# Mutating a minibinder against bacterial acylphosphatase

The target is a bacterial acylphosphatase.

Target sequence: MCRLIAIVRGRVQGVGYRMFVLEHAQRLGLTGYVRNLPDGEVEVVAEGREEALQSLLTYLHRGPLGAIVREVETYWSEPTGAFDRFFIAR

Starting binder sequence: SEERREEFLRLLARALARRLSPEQKEALLEALEEALEEGRNVYDVVAAFFSENVGIDVDDVAEDVAEAGGFSDSEAIMRSPENARRFIEFIREQ

The two are predicted to dock like this:
């Protein structure tokens, strides 16, 4: 069990990125959230098996059709156990 | 449930379609049919279309519909291929 925090930069808001992340995170059995940040970035916080988190990270670098992902900044840490599902946060 | 997910898709389709001119709706439907035929993700096409032509974030509309109707996160997932044809039909009906 690991925790991943990712800050995604590029043309990533307004292009379906959050729903793309939600679908893949739920399919991978991850918990946490995805949200838009005020400066145009997207924040992803995810917890689960390391292999699933690495798969999610690959999806984060790709994004949906309309996205241009320029950077995915990552932080790894111990899981908090704070989440029981994966959701889009406000 | 599948019934709830289908209702979510219907409400989302209505919310999105009313933002379109008849010409934009026809263009969207044509793009969606092409995407379905090519095996591309229909939601990605919708999101790009609304971003480029309407200037709205479809994820926000989806969240608003989910909140208003009390849909769970699993009921408000619309990227699955089996829901794509239903969604296109709902758009056409608007």
């Amino acid at each position: 069990m690991c925790r991943l925090i990712a800050i995604v930069r590029g043309r990533v808001q307004g292009v379906g990125y959050r729903m793309f992340v939600l679908e893949h995170a739920q399919r991978l059995g991850l918990t946490g959230y995805v949200r838009n940040l005020p400066d145009g970035e997207v924040e992803v916080v995810a917890e689960g098996r390391e292999e699933a988190l690495q798969s999610l990270l690959t999806y984060l670098h790709r994004g949906p059709l309309g996205a241009i992902v320029r950077e995915v900044e990552t932080y790894w840490s111990e899981p908090t156990g704070a989440f029981d599902r994966f959701f889009i946060a406000r | 449930s599948e019934e709830r997910r289908e209702e979510f898709l219907r409400l989302l389709a209505r919310a999105l379609a009313r933002r379109l001119s008849p010409e934009q709706k026809e263009a969207l439907l044509e793009a969606l049919e092409e995407a379905l035929e090519e095996g591309r993700n229909v939601y990605d096409v919708v999101a790009a279309f609304f971003s480029e032509n309407v200037g709205i974030d479809v994820d926000d509309v989806a969240e608003d519909v989910a909140e208003a109707g009390g849909f769970s996160d699993s009921e408000a997932i619309m990227r699955s291929p089996e829901n794509a044809r239903r969604f296109i039909e709902f758009i056409r009906e608007q």

Every structure and binding effect described here is computed, not measured.

## Round 1: D44G and A76V

Binder Asp44, in helix 3, rests against target Pro64 and Leu65, while binder Ala76, in a loop, grazes target Met19. The prediction for D44G with A76V is that binding goes up.

Gly44 only brushes Leu65, but the larger Val76 settles against Met19. Binder Ile77 gains target Leu22, and binder Arg79 trades packing against target Met19, Phe20 and Glu23 for a hydrogen bond to Gln26. Better hydrophobic coverage may help, though neither mutation is tested alone. Both carry forward into the parent, the design on which the next round builds.

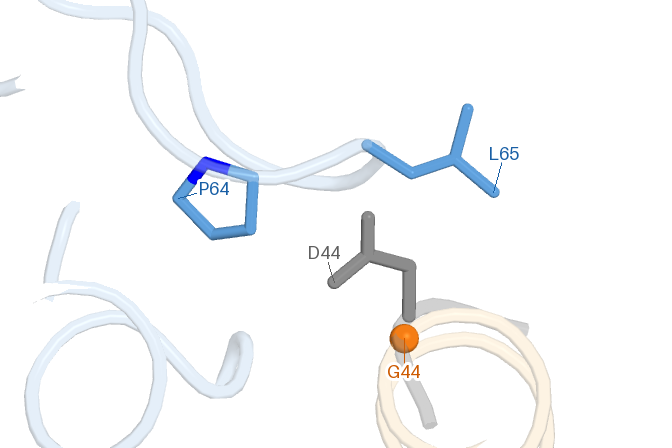
D44G beside target Pro64 and Leu65, with the old side chain gray, the new one orange and target residues blue. These views use one predicted model apiece and draw its polar contacts as dashes; a bond that most other predictions lack is treated as absent in the text.

## Round 2: Q94N

Gln94, at the binder's C-terminus, has no lasting target contact. Swapped into the parent, Q94N is predicted to boost binding.

The shorter Asn94 makes none either, so contacts do not explain the gain. The mutation is kept.

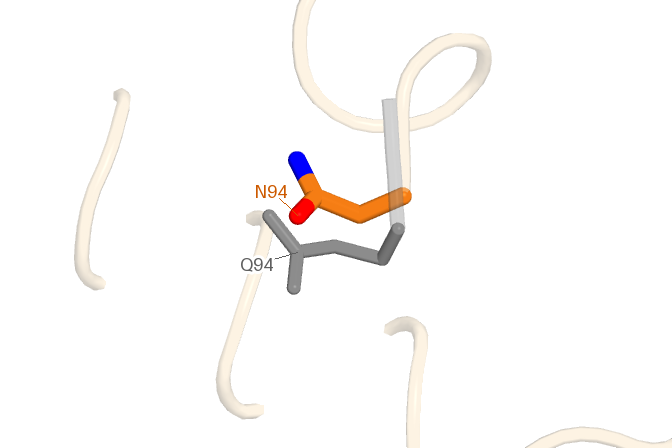
Q94N on the binder.

## Round 3: S21T

Binder Ser21 lies in a loop off the interface. In the model, S21T seems to make no real difference.

Thr21 also stays clear of the target, although binder Asp59 picks up a salt bridge to target Arg18. The parent keeps serine.

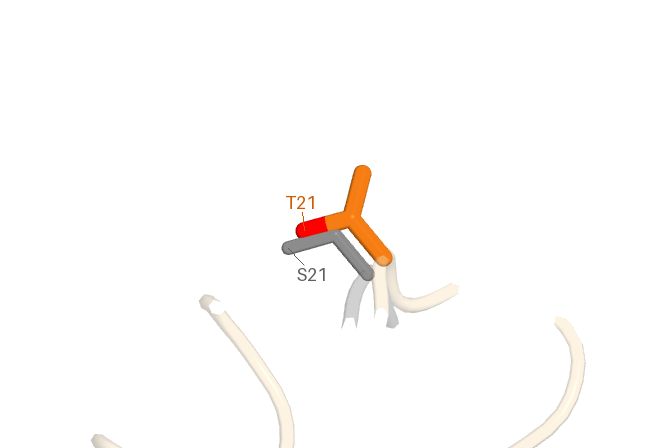
S21T on the binder.

## Round 4: R5T

Arg5, in binder helix 1, does not engage the target. The predicted binding outlook for R5T is positive.

Thr5 is equally detached, but binder Ile77 meets target Gln26 and the Asp59 salt bridge appears. That bridge brought no benefit in round 3, so the cause is uncertain. R5T joins the parent.

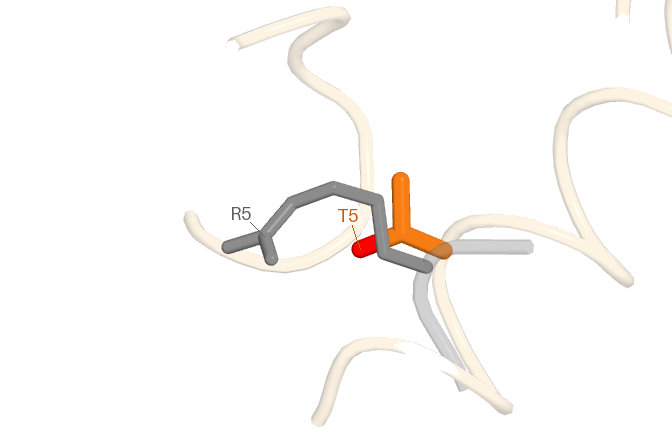
R5T on the binder.

## Round 5: E63K

Glu63, in binder helix 4, leans on target Ile88. E63K leaves an equally good binder in the prediction.

Lys63 hydrogen-bonds to the Ile88 backbone and lies against target Arg90, suggesting that a long side chain of either charge can serve. Glu63 stays.

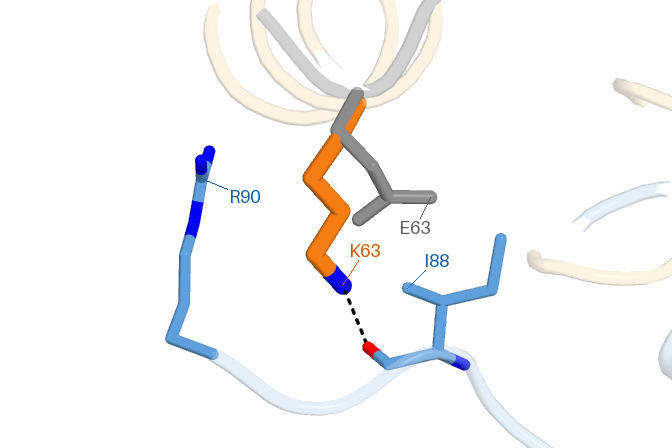
E63K with target Ile88 and Arg90.

## Round 6: S72Y

Binder Ser72 sits in a loop without a stable target contact. Given S72Y, the binder is expected to bind far worse.

The binder shifts, and its Tyr72 and Ser74 form backbone hydrogen bonds with target Gln26, replacing that of its Asp73. Contacts appear at target Val15 and Asn36, but salt bridges from binder Glu67 and Asp73 to target Arg90 and Arg85 break. The bulky ring probably forces a poorer seating, and it is discarded.

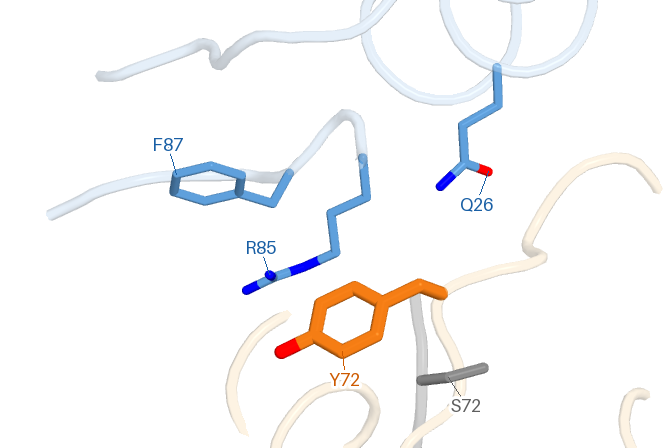
S72Y with target Gln26, Arg85 and Phe87.

## Round 7: I56W

Binder Ile56, in a loop, skims target Gly14. The computed call for I56W is that binding falls sharply.

Trp56 adds no contact, and binder Asp59 loses its packing against target Met19. The large indole may strain the loop, though the contacts explain little. Ile56 stays.

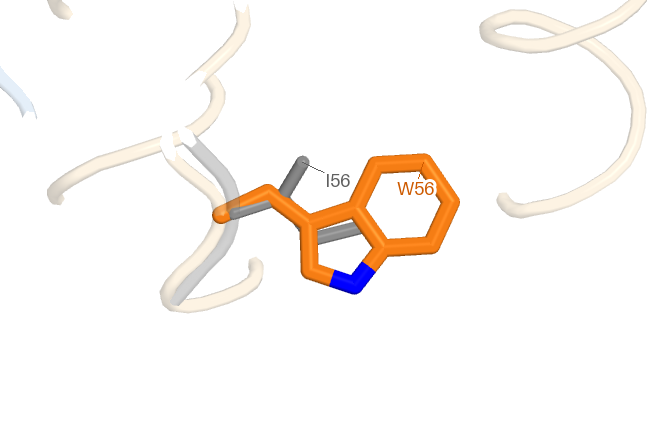
I56W on the binder.

## Round 8: D59L and D73V

Asp59, in binder helix 4, hydrogen-bonds to the target backbone at Tyr17, Arg18 and Met19, forms a salt bridge with Arg18, and nestles against Gly16, Arg18 and Met19. Binder loop residue Asp73 pairs with target Arg85, touches Phe87 and makes a backbone hydrogen bond with Gln26. Placed in the parent, D59L and D73V severely impair predicted binding.

No reliable bound arrangement emerges. Hydrophobic side chains presumably cannot replace the carboxylates, but the two effects cannot be separated. Neither mutation is kept.

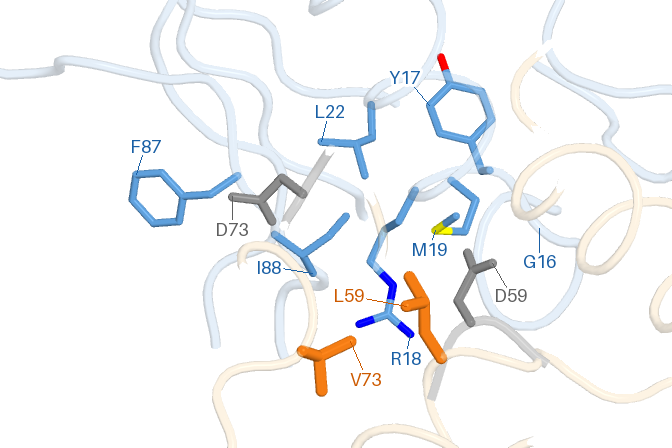
D59L and D73V with target residues including Tyr17, Arg18, Met19 and Phe87.

## Round 9: E63S

Binder Glu63 reaches from helix 4 to target Ile88. E63S seems to hurt modelled binding.

Ser63 loses Ile88 and only grazes target Arg90. Since lysine is tolerated, reach probably matters more than charge. The parent is unchanged.

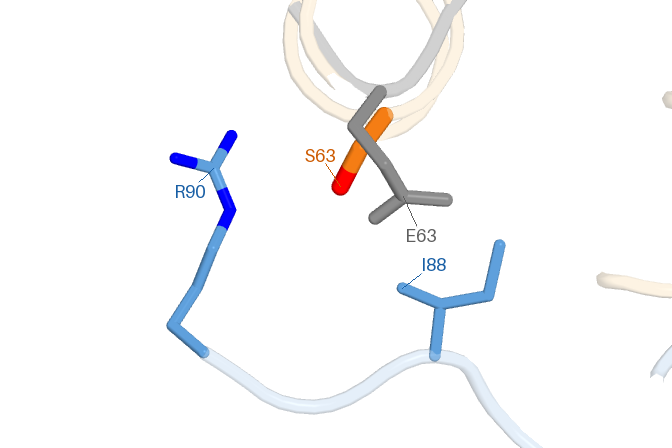
E63S with target Ile88 and Arg90.

## Round 10: G44D

Gly44, in binder helix 3, lightly touches target Leu65. For G44D, which restores the starting residue, the computed outlook is favorable.

Asp44 rests against target Pro64, while binder Asn41 and Ser51 gain hydrogen bonds to target Glu23 and Arg11, respectively. Aspartate offers more surface than glycine and may steady the helix. This suggests that A76V drove the gain in round 1, although the background has since changed. Asp44 is carried forward.

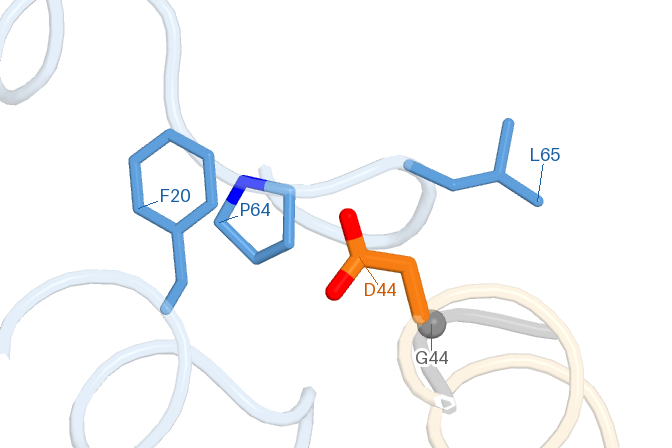
G44D with target Phe20, Pro64 and Leu65.

## Round 11: A47V

Ala47, in binder helix 3, just reaches target Gly14, Val15 and Gly16. A47V leaves a much weaker binder in the model.

Val47 presses against Val15 and Gly16, and contacts form elsewhere with target Leu22, Glu23 and Arg90. However, binder Asn41, Asp44 and Ala48 lose target Glu23, Pro64 and Leu65, respectively. The branched side chain may wedge helix 3 away. Alanine stays.

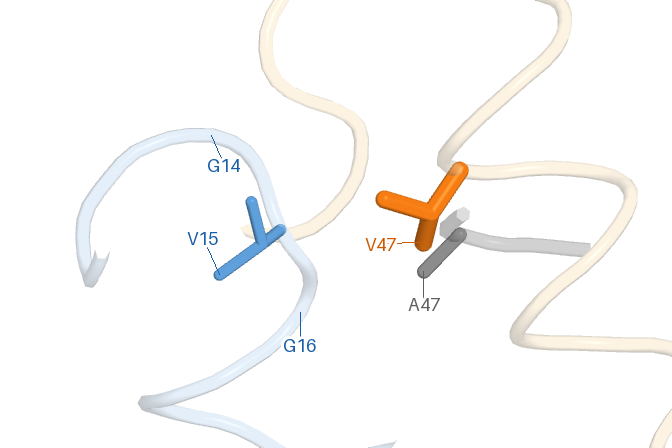
A47V with target Gly14, Val15 and Gly16.

## Round 12: I77F

Binder loop residue Ile77 lies along a target helix at Met19, Leu22 and Glu23. With I77F, the design is expected to bind much worse.

Phe77 keeps those partners and adds target Gln26, while binder Asp64 pairs with target Arg90. Yet binder Asn41 and Ser51 lose their hydrogen bonds to target Glu23 and Arg11, and binder Ala48 leaves target Leu65. Local bulk apparently spoils the fit farther away. Ile77 is retained.

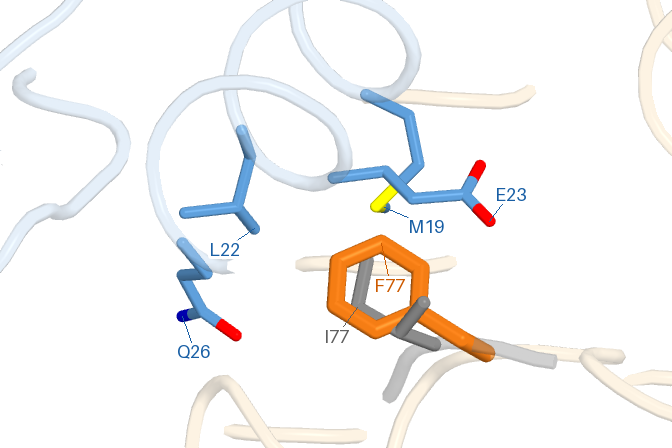
I77F with target Met19, Leu22, Glu23 and Gln26.

## Round 13: D57R and D73E

Binder loop residue Asp57 touches target Gly14, hydrogen-bonds to its backbone and pairs with target Arg18. Binder Asp73 meets target Gln26, Arg85 and Phe87. The prediction for D57R with D73E is that binding drops steeply.

The binder can no longer be placed with confidence. Arg57 may repel target Arg18, and the longer Glu73 may fit poorly, but neither effect is isolated. Both aspartates stay.

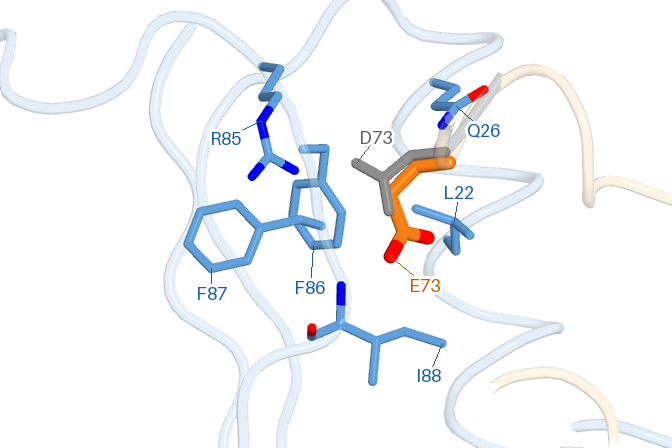
D73E overlaid on the parent's pose, with target residues including Gln26, Arg85 and Phe87.

## Round 14: N83I

Asn83, in binder helix 5, has no persistent target contact. Introduced into the parent, N83I strengthens predicted binding.

Ile83 also lies off the interface, leaving the gain unexplained by contacts. Binder Asp59 loses its packing against target Met19, so the same loss probably does not account for round 7. N83I is adopted.

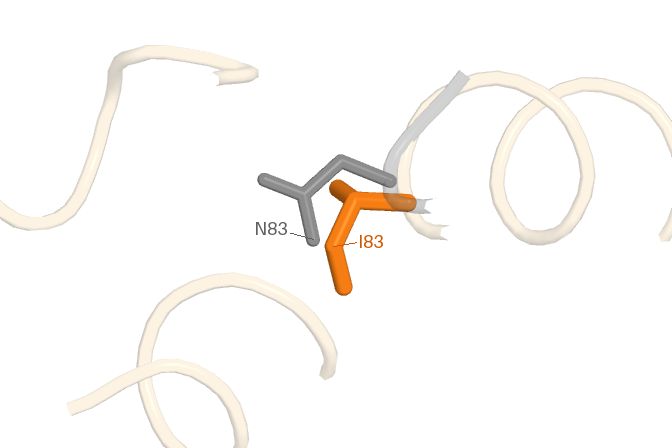
N83I on the binder.

## Round 15: A47V

In the updated parent, binder Ala47 still skims target Gly14, Val15 and Gly16. A47V appears to hurt computed binding badly.

Val47 again meets Val15 and Gly16, while binder Asn41, Asp44 and Ala48 lose the same partners as before. The repetition supports a tight limit on space here. Ala47 remains.

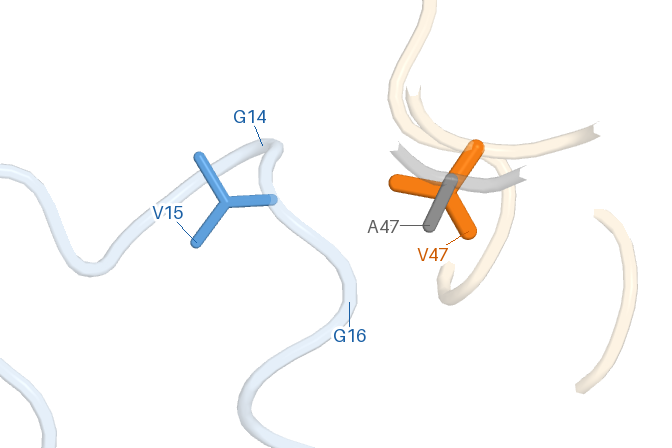
A47V beside target Gly14, Val15 and Gly16.

## Round 16: S51G

Ser51, in binder helix 3, hydrogen-bonds to target Arg11 and the Gly14 backbone. The predicted outlook for S51G is neutral.

Gly51 loses both bonds and merely brushes Gly14. Perhaps those bonds offer little advantage over bonds to water. The parent keeps serine.

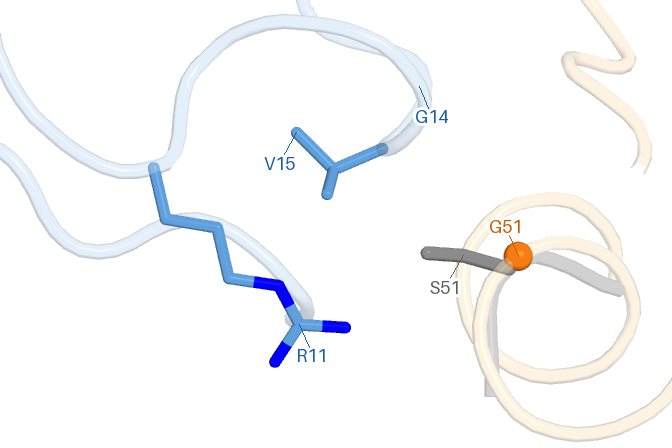
S51G with target Arg11, Gly14 and Val15.

## Round 17: I56V

Binder loop residue Ile56 makes glancing contact with target Gly14. I56V leaves a binder of about equal predicted strength.

Val56 keeps that light touch. The position seems to accept a modest aliphatic side chain, though not the bulk of tryptophan. The parent is unchanged.

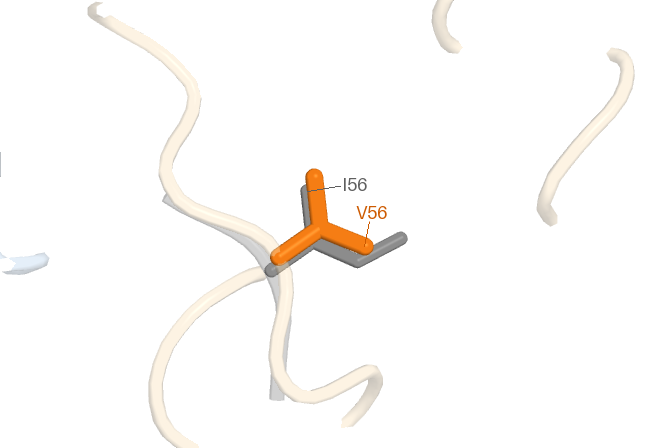
I56V on the binder.

## Round 18: D59N

Binder Asp59 sits against target Gly16 and Arg18, pairs with the latter, and hydrogen-bonds to the backbone from Tyr17 to Met19. Given D59N, the design is expected to bind far worse.

No dependable complex is predicted. Asparagine is similar in size but neutral, so the charge is probably essential: a carboxylate can accept hydrogen bonds from successive backbone NH groups at the start of a helix while attracting the arginine. This also fits the result with leucine in round 8. Asp59 stays.

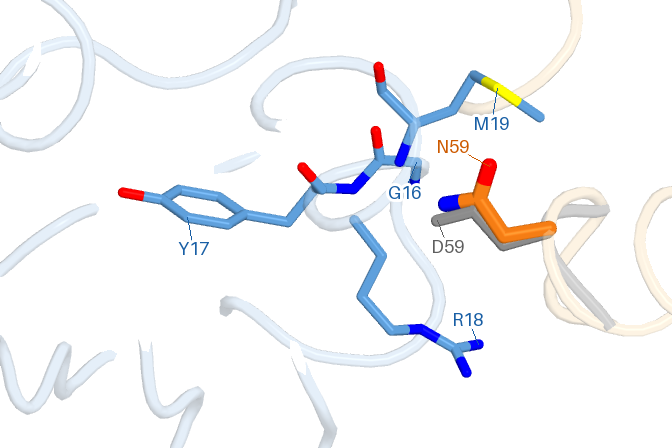
D59N overlaid on the parent's pose, with target Gly16, Tyr17, Arg18 and Met19.

## R5T, A76V, N83I and Q94N together

The best design is the parent formed in round 14. It is predicted to bind far better than the start, with a confidently modelled interface. Of its mutations, only A76V touches the target.

Final binder sequence: SEERTEEFLRLLARALARRLSPEQKEALLEALEEALEEGRNVYDVVAAFFSENVGIDVDDVAEDVAEAGGFSDSEVIMRSPEIARRFIEFIREN

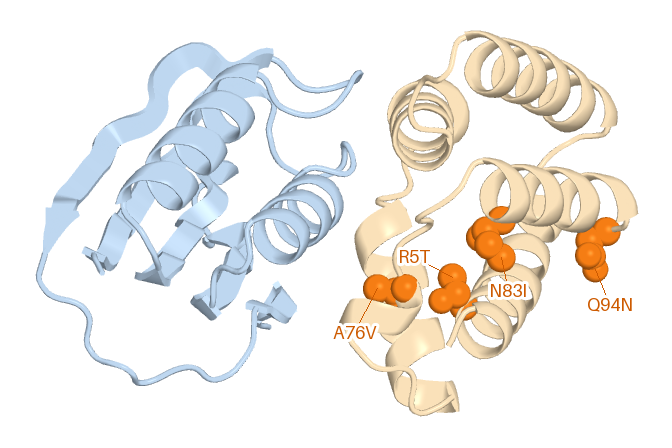
The final complex, with the target pale blue, the binder pale orange and side chains that differ from the start as orange spheres.

## What this target wants from a binder

The predictions favor an acidic binder surface facing the target's arginines. The clearest requirement is binder Asp59, set against the target backbone at Tyr17 to Met19. Binder Asp57 and Asp60 also pair with target Arg18, while binder Glu67 and Asp73 reach target Arg90 and Arg85, though none of these is tested alone.

Around these charges, the models favor moderate hydrophobic packing, with binder Tyr43, Val76 and Ile77 gathered on target Met19. They prefer aspartate to glycine at binder position 44, a small residue at 47 and a long side chain at 63. Binder Ser51 appears dispensable.

The changes to avoid are removing the charge at binder position 59, replacing the interface aspartates in pairs, and adding bulk at 47, 56, 72 or 77. On this target, a larger side chain can gain local contacts and still weaken predicted binding.